# Mutations in a minibinder against a single-stranded DNA-binding protein

The surface covered by this 93-residue minibinder lay on a single-stranded DNA-binding protein from Betaproteobacteria. It comprised the largely nonpolar face of a helix, several neighboring strands and a loop bearing basic side chains.

Target sequence: MIVIEVEDKPVTEKPWQRDGRSGISRSQTAYAATYDTETGKLKRYPVETRIRLGQDQAPYAPGVYILSPTSIYVGEFDALAVSPKLIGFEDFMAMVAPVIQQQKKAG

Starting binder: HSPETRRILRTMAEHFRALEEGVAAGSPEAARMFREIAEAAERQDIAEALRLLQRFLDADQRQGGFPGVTREQVDILRVYEQQLVFLLARAQQ

Here is the predicted structure of the unmutated complex.
Amino acid sequence: MIVIEVEDKPVTEKPWQRDGRSGISRSQTAYAATYDTETGKLKRYPVETRIRLGQDQAPYAPGVYILSPTSIYVGEFDALAVSPKLIGFEDFMAMVAPVIQQQKKAG
Amino acid sequence: HSPETRRILRTMAEHFRALEEGVAAGSPEAARMFREIAEAAERQDIAEALRLLQRFLDADQRQGGFPGVTREQVDILRVYEQQLVFLLARAQQ
């Protein structure tokens, strides 16, 4: 799972038209943690990315998040693909607390 | 540090204290390392917490694990490493 930081920047809105329909694409600027593919180590500098918002989805507040597992799906040509869905990092820590606090799995 | 940062570090410290307690009987070495990370996080010393966590993760990988520390827990700690990198970068601005 990957940590994402959402920046304190305005939502980007871009009009679109396709096949007689139109709408507004909404997205937010964010930064993602990445790993060096050769060493497997966490890179020092996060990389800019965009977080697409659903039509009626409220923007994420600026802050730190984690990429939810529901962000990953099977796309065209049976390829794994990503549609980022973010969980607040404090919510993530609450979700994993039982795993952290488990005391004696050897029993 | 921001209120968000302070809350995150406090919760991490609590989690590292819980890890320390959970492995104390099986791996005194891992318990000591978790205690040191918890203490750094309690002091809000992001850089030291990150350095100590990375030292633990490197040791875990090199020796194939510590008694009483599960792979699932290590996976979570890798996510905590990522978060500390972001918090450190924010603090240095």

The target's helix presented F89, F92, M93, V96, V99 and I100 to helices 1 and 4 of the binder. Binder helix 4 continued across the target's strands at V3 and V64 toward the loop running from K41 to P46.

All structures and outcomes described here were computed, and none was measured. Each candidate was made from the template, meaning the best design so far, and compared with it.

## H15F/Y80W

H15F/Y80W seemed, in the prediction, to hurt binding severely. Binder H15 had touched target M93, A97 and I100, whereas phenylalanine reached only I100. Tryptophan at 80 kept target F89 and M93 but lost F92, and binder I8 parted from F89 and M93. The larger rings may have crowded the target helix, although their effects could not be separated.

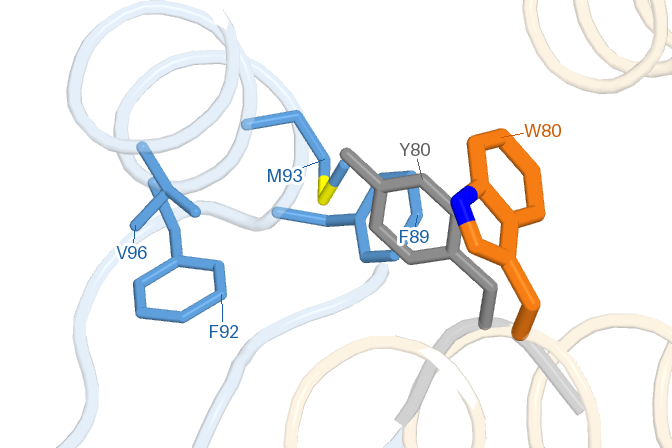
Y80W beside target F89, F92, M93 and V96, with the old side chain gray, the new one orange and target residues blue. Only one of the repeated predictions is pictured each time, with dashes for its possible hydrogen bonds; some don't hold up in repeat predictions, and the text doesn't count them.

## I8L/Q83V

The binder was modified through I8L/Q83V, and its predicted affinity held steady. Leucine added target V64 and E90 to the isoleucine's contacts with F89 and M93. Valine, like the glutamine before it, met target V3, V64 and F89. This mostly nonpolar patch apparently accepted both aliphatic replacements without net gain, and the template was unchanged.

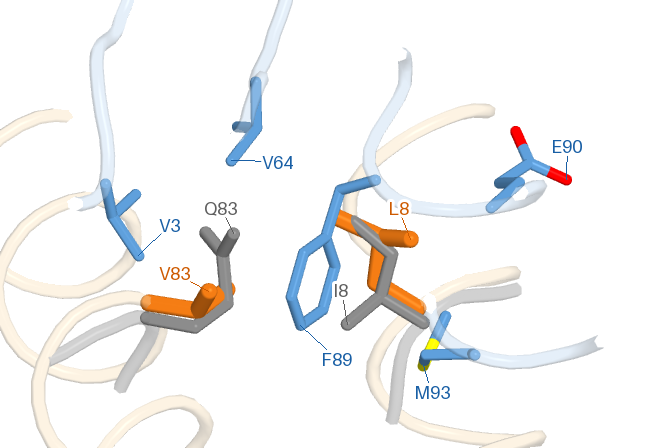
I8L/Q83V with target V3, V64, F89, E90 and M93.

## T70R

The T70R candidate was expected to keep the template's affinity. Threonine, in a binder loop, had only grazed target Q102, while the longer arginine lay against it. Contact between flexible polar side chains at the rim probably offered little, and the mutation was not retained.

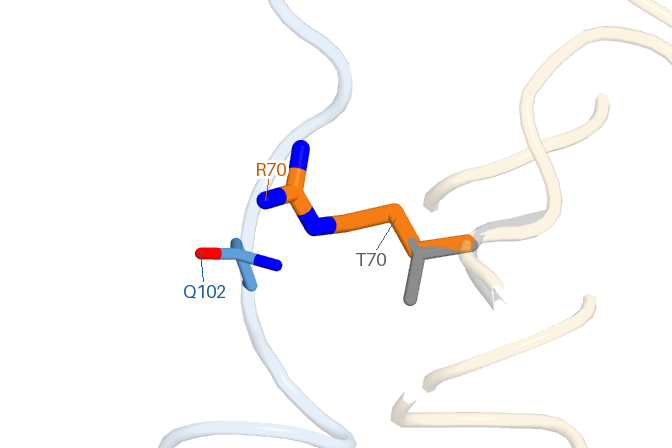
T70R beside target Q102.

## R7L/E81D

In the model, R7L/E81D appeared to weaken binding. Leucine in helix 1 still touched target E90 but could not reproduce the arginine's salt bridge. In helix 4, the shorter aspartate scarcely reached target L42, against which glutamate had rested. Either the missing charge pair or the reduced reach could have been responsible.

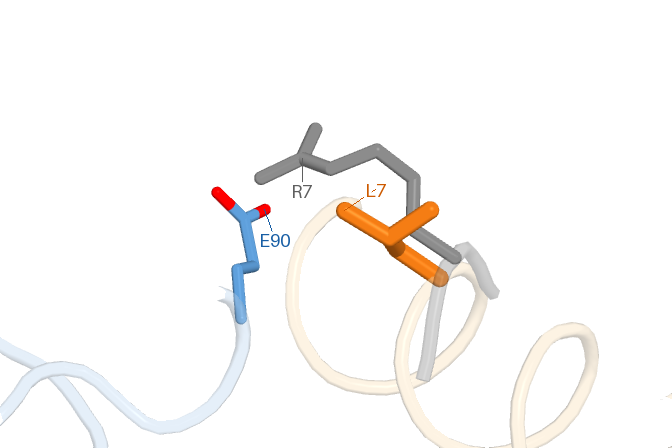
R7L beside target E90.

## E4D/Y80R

With E4D/Y80R, computed affinity fell. Binder E4 had hydrogen-bonded to the backbone of target V64, but aspartate held no lasting contact. Arginine at 80 merely brushed target M93, where tyrosine had engaged F89, F92 and M93, and the binder shifted on the target. A charged group plausibly suited that nonpolar site poorly, though the lost hydrogen bond may also have counted.

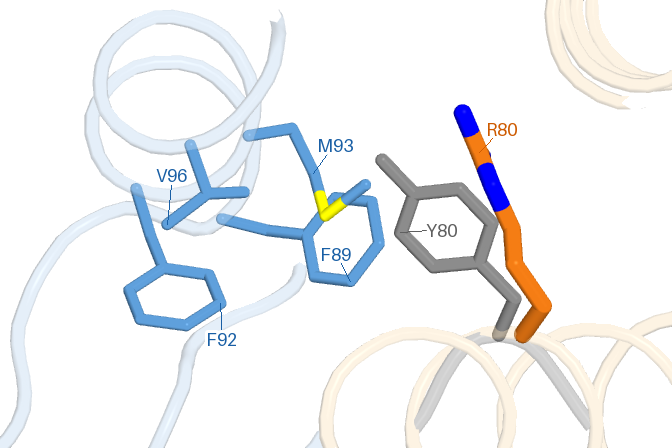
Y80R with target F89, F92, M93 and V96.

## A89N

The A89N candidate was predicted to gain affinity. Alanine, near the end of binder helix 4, had made no stable contact. Asparagine formed a hydrogen bond to target R44, as did binder Q92. Amide oxygens are good acceptors for arginine's donor groups, so the mutation probably helped by extending the interface along the basic loop. This candidate became the template.

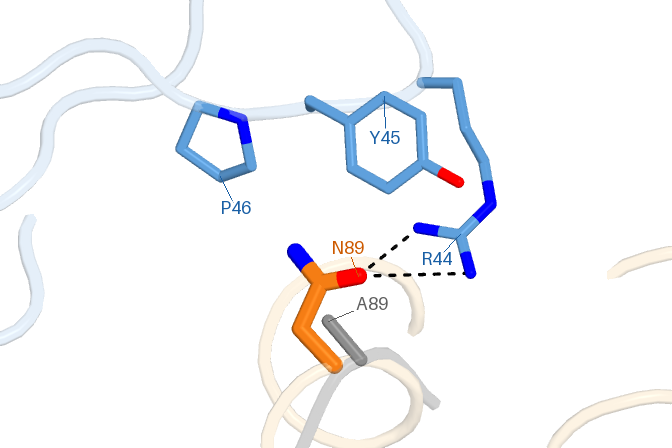
A89N with target R44, Y45 and P46.

## Q61E/F86I

Q61E/F86I seemed to help modelled binding. Glutamate in helix 3 formed a salt bridge with target K41, where glutamine had lacked a partner. Isoleucine at 86 kept target V3, E5 and P46 but gave up the phenylalanine's contacts with Y31, A32 and A33. Binder N89 meanwhile exchanged its bond to target R44 for contact with P46. The gain could have come from the charge pair or from an easier fit against the strands, and both mutations were carried forward.

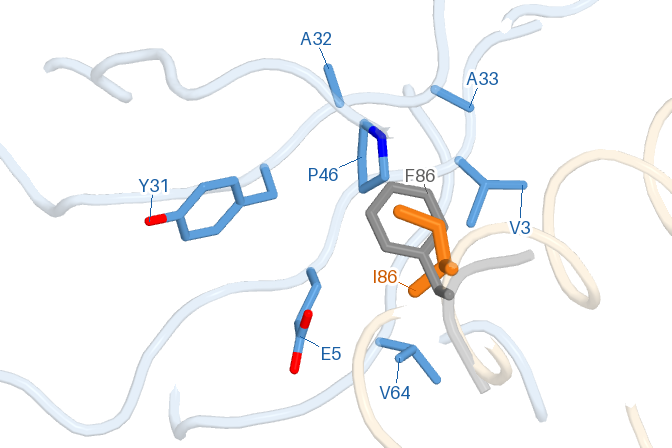
F86I with target V3, E5, Y31, A32, A33, P46 and V64.

## R7K/Q83R

When R7K/Q83R was introduced, predicted affinity declined. Lysine preserved the charge at 7 but not the salt bridge to target E90. Arginine at 83 kept target V64 and F89 while losing V3, and binder E4 lost its hydrogen bond to the V64 backbone. A long cation in this nonpolar patch may have displaced the nearby start of helix 1.

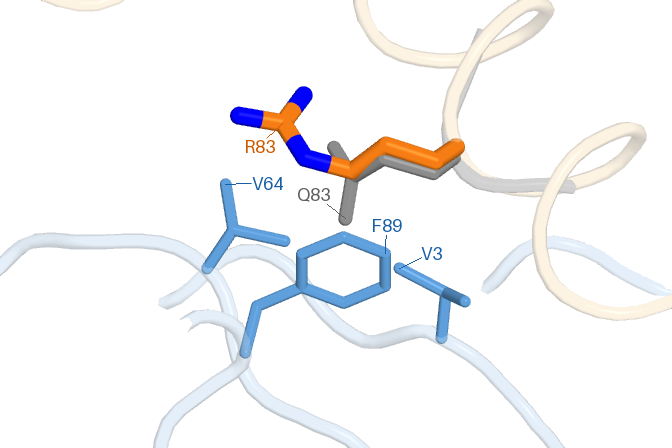
Q83R with target V3, V64 and F89.

## Y80P

The Y80P candidate was expected to suffer a large loss of affinity. Tyrosine had rested against the target helix around F89 and M93, but with proline the binder could not be placed reliably, leaving its contacts unknown. Proline lacks both the aromatic ring and a backbone amide hydrogen, so it probably removed packing and distorted helix 4 at once.

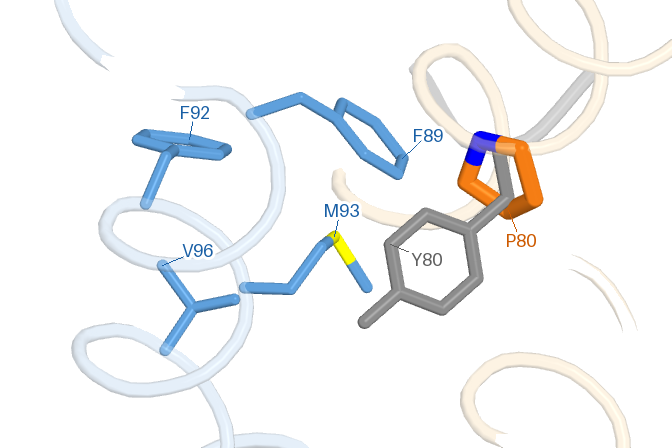
Y80P with target F89, F92, M93 and V96.

## E21Q

E21Q seemed not to matter for predicted binding. Glutamate in helix 1 had made only glancing contact with target Q103, and glutamine made none consistently. The charge at this peripheral position apparently contributed little, and the template kept E21.

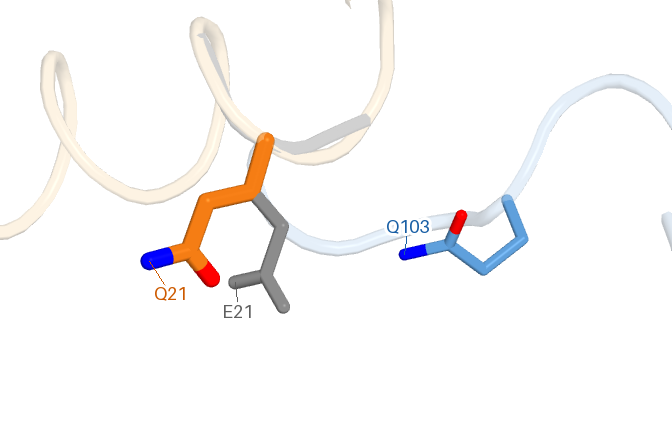
E21Q near target Q103.

## T11Y/H15F

Helix 1 was modified through T11Y/H15F, and computed affinity fell sharply. Tyrosine at 11 reached target F89 as well as the threonine's partner, M93. Phenylalanine at 15 kept target I100 but traded M93 and A97 for V96 and V99, while binder I8 lost M93. The added bulk seemed to alter how the helices met. Both candidates containing H15F had fared very badly, which cast suspicion on that mutation without isolating it.

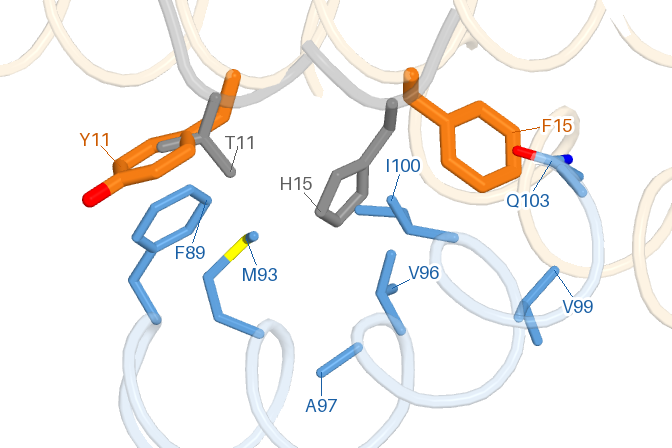
T11Y/H15F with target F89, M93, V96, A97, V99, I100 and Q103.

## V79T/Q83A

The V79T/Q83A candidate was predicted to bind more tightly. Threonine at 79 kept target F89 and F92 but lost I66, and alanine at 83 kept target V3 and F89 but lost V64. Binder I8 and I86, however, now both reached V64, and I8 also touched target E90. Removing the glutamine may have let its nonpolar neighbors close in, although neither mutation was tested alone. Both entered the template.

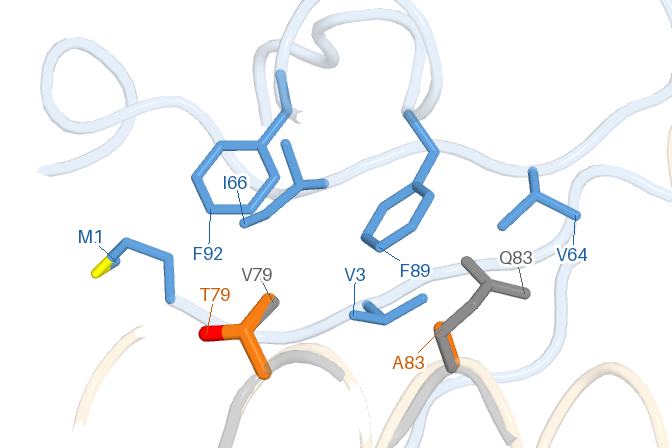
V79T/Q83A with target M1, V3, V64, I66, F89 and F92.

## Q44E/E61R

Q44E/E61R made no evident difference to computed binding. Binder position 44, in a loop, had no steady partner before or after. Arginine at 61 abolished the salt bridge with target K41, which suggested that this charge pair was worth little, as is common where water competes for the ions. Neither mutation was kept.

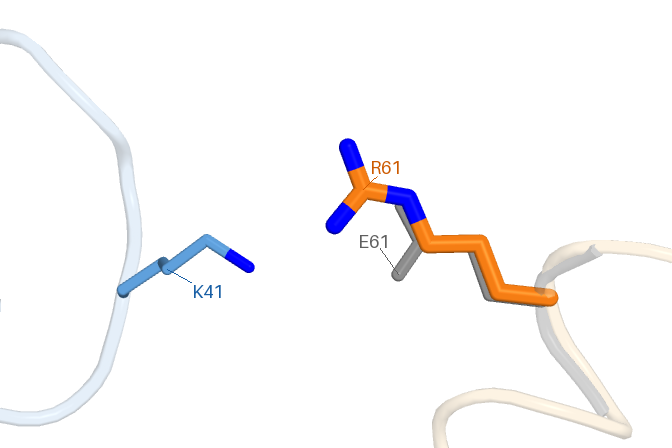
E61R near target K41.

## E61Q/T79I

After E61Q/T79I, modelled affinity stayed about level. Glutamine at 61 gave up the bridge to target K41, while isoleucine at 79 added target I66 to the threonine's contacts with F89 and F92. The effects might have cancelled, but tolerance at both positions was the simpler reading. The template remained as it was.

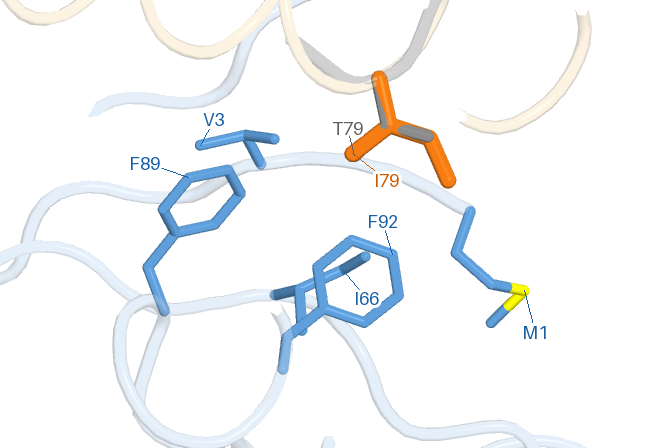
T79I with target M1, V3, I66, F89 and F92.

## V85D/Q92D

The V85D/Q92D candidate was expected to lose affinity. Aspartate at 85 still touched target L42, but set a charge where valine had offered hydrocarbon. Aspartate at 92 lost the glutamine's hydrogen bond to target R44, and binder L88 also left R44. Despite the loop's basic character, these short carboxylates on helix 4 apparently found no pairing to repay the losses.

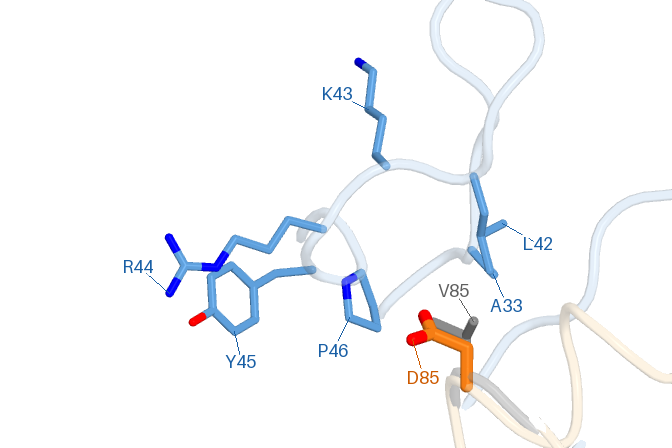
V85D with target A33, L42, K43, R44, Y45 and P46.

## E61G/L88E

E61G/L88E appeared neutral for predicted binding. Glycine removed the bridge to target K41, and glutamate at 88 lost the leucine's contact with target R44 without forming a salt bridge in its place. Both original contacts therefore looked dispensable, and the template stood.

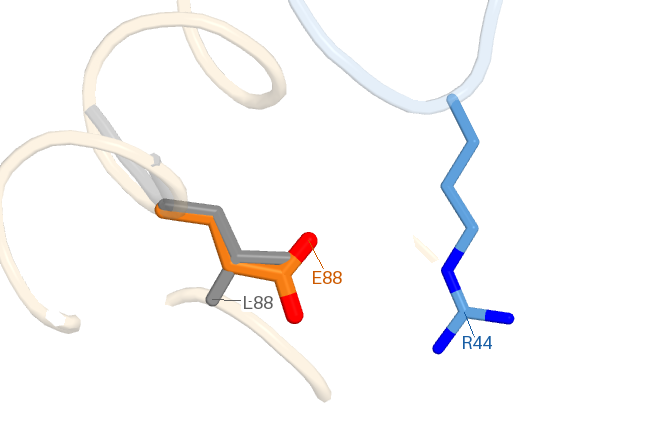
L88E near target R44.

## H15L/V85A

The binder was altered through H15L/V85A, and its computed affinity dropped. Leucine at 15 kept target A97 and I100 but lost M93, while alanine at 85 only skimmed target L42, the valine's partner, and P46. Binder Q82 lost its contact with L42 and its hydrogen bond to target Y35. New hydrogen bonds from binder R78, T79 and E81 to target Y35 or M1 apparently did not compensate for the looser packing.

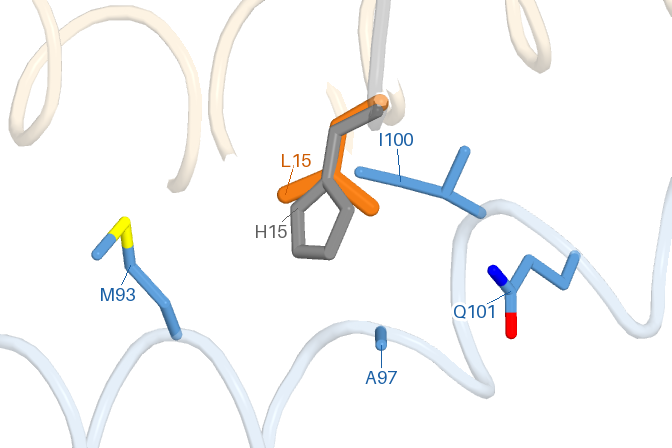
H15L with target M93, A97, I100 and Q101.

## L19F/A83Y

The L19F/A83Y candidate was predicted to bind more weakly. Phenylalanine at 19 touched target I100 just as leucine had. Tyrosine at 83 kept target F89 but exchanged V3 for V64, while binder E4 lost its packing against target G63 and V64, and binder R7 against target E90. As with arginine, bulk at 83 may have pushed helix 1 away.

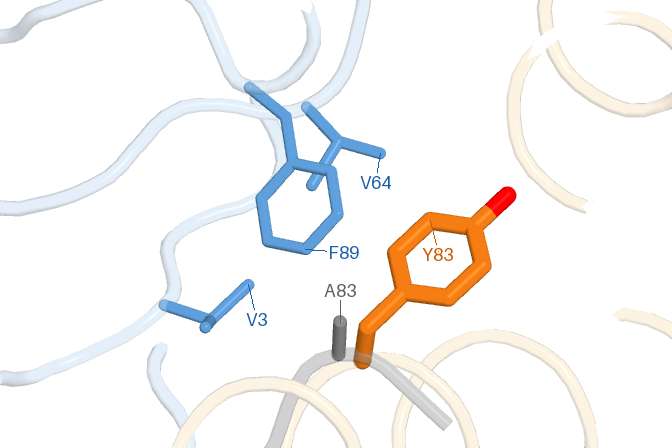
A83Y with target V3, V64 and F89.

## Q61E/V79T/Q83A/F86I/A89N

The best design overall was the template that had accumulated A89N, Q61E/F86I and V79T/Q83A. Its predicted binding was far better than that of the starting binder, and its interface was modelled with confidence.

Final binder: HSPETRRILRTMAEHFRALEEGVAAGSPEAARMFREIAEAAERQDIAEALRLLQRFLDADERQGGFPGVTREQVDILRTYEQALVILLNRAQQ

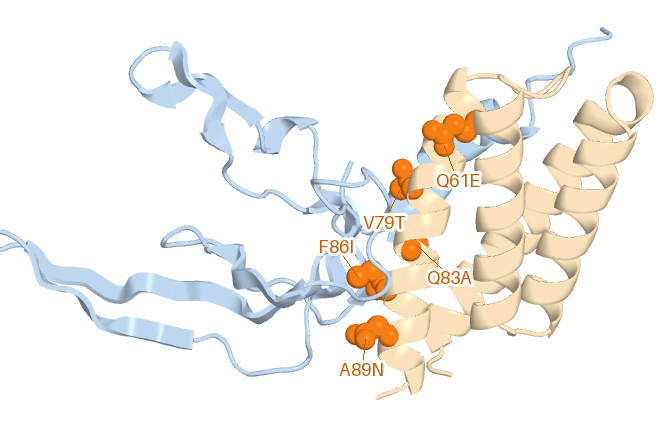
The whole final complex, with the target pale blue, the binder pale orange and side chains that differ from the start as orange spheres.

## What the predictions favored

The predictions favored a close, largely nonpolar fit to the target helix, supplied by binder I8, T11, H15, L19, I76 and Y80. Tyrosine at 80 and histidine at 15 were best retained, since every candidate replacing either did worse, although only Y80P was tested alone. Against the strands, the preferred binder had a small alanine at 83 and an aliphatic isoleucine at 86, each introduced alongside another mutation. Position 79 accommodated the beta-branched valine, threonine and isoleucine.

Around this core, the favored designs kept hydrogen bonds from binder E4 to the backbone of target V64, and from binder Q82 to target Y35 and the backbone of M1 and V3, together with the salt bridge from binder R7 to target E90. At the target's basic loop, they placed valine at binder position 85 and neutral amides at 89 and 92, with A89N the only gain traced to a single mutation. Binder positions 21, 44, 61, 70 and 88 tolerated the changes tried.

The predictions argued against proline at binder position 80 and, on the evidence of paired mutations, against larger rings at 11, 15 and 80, arginine at 80, arginine or tyrosine at 83, aspartates at 85 and 92, and replacement of R7.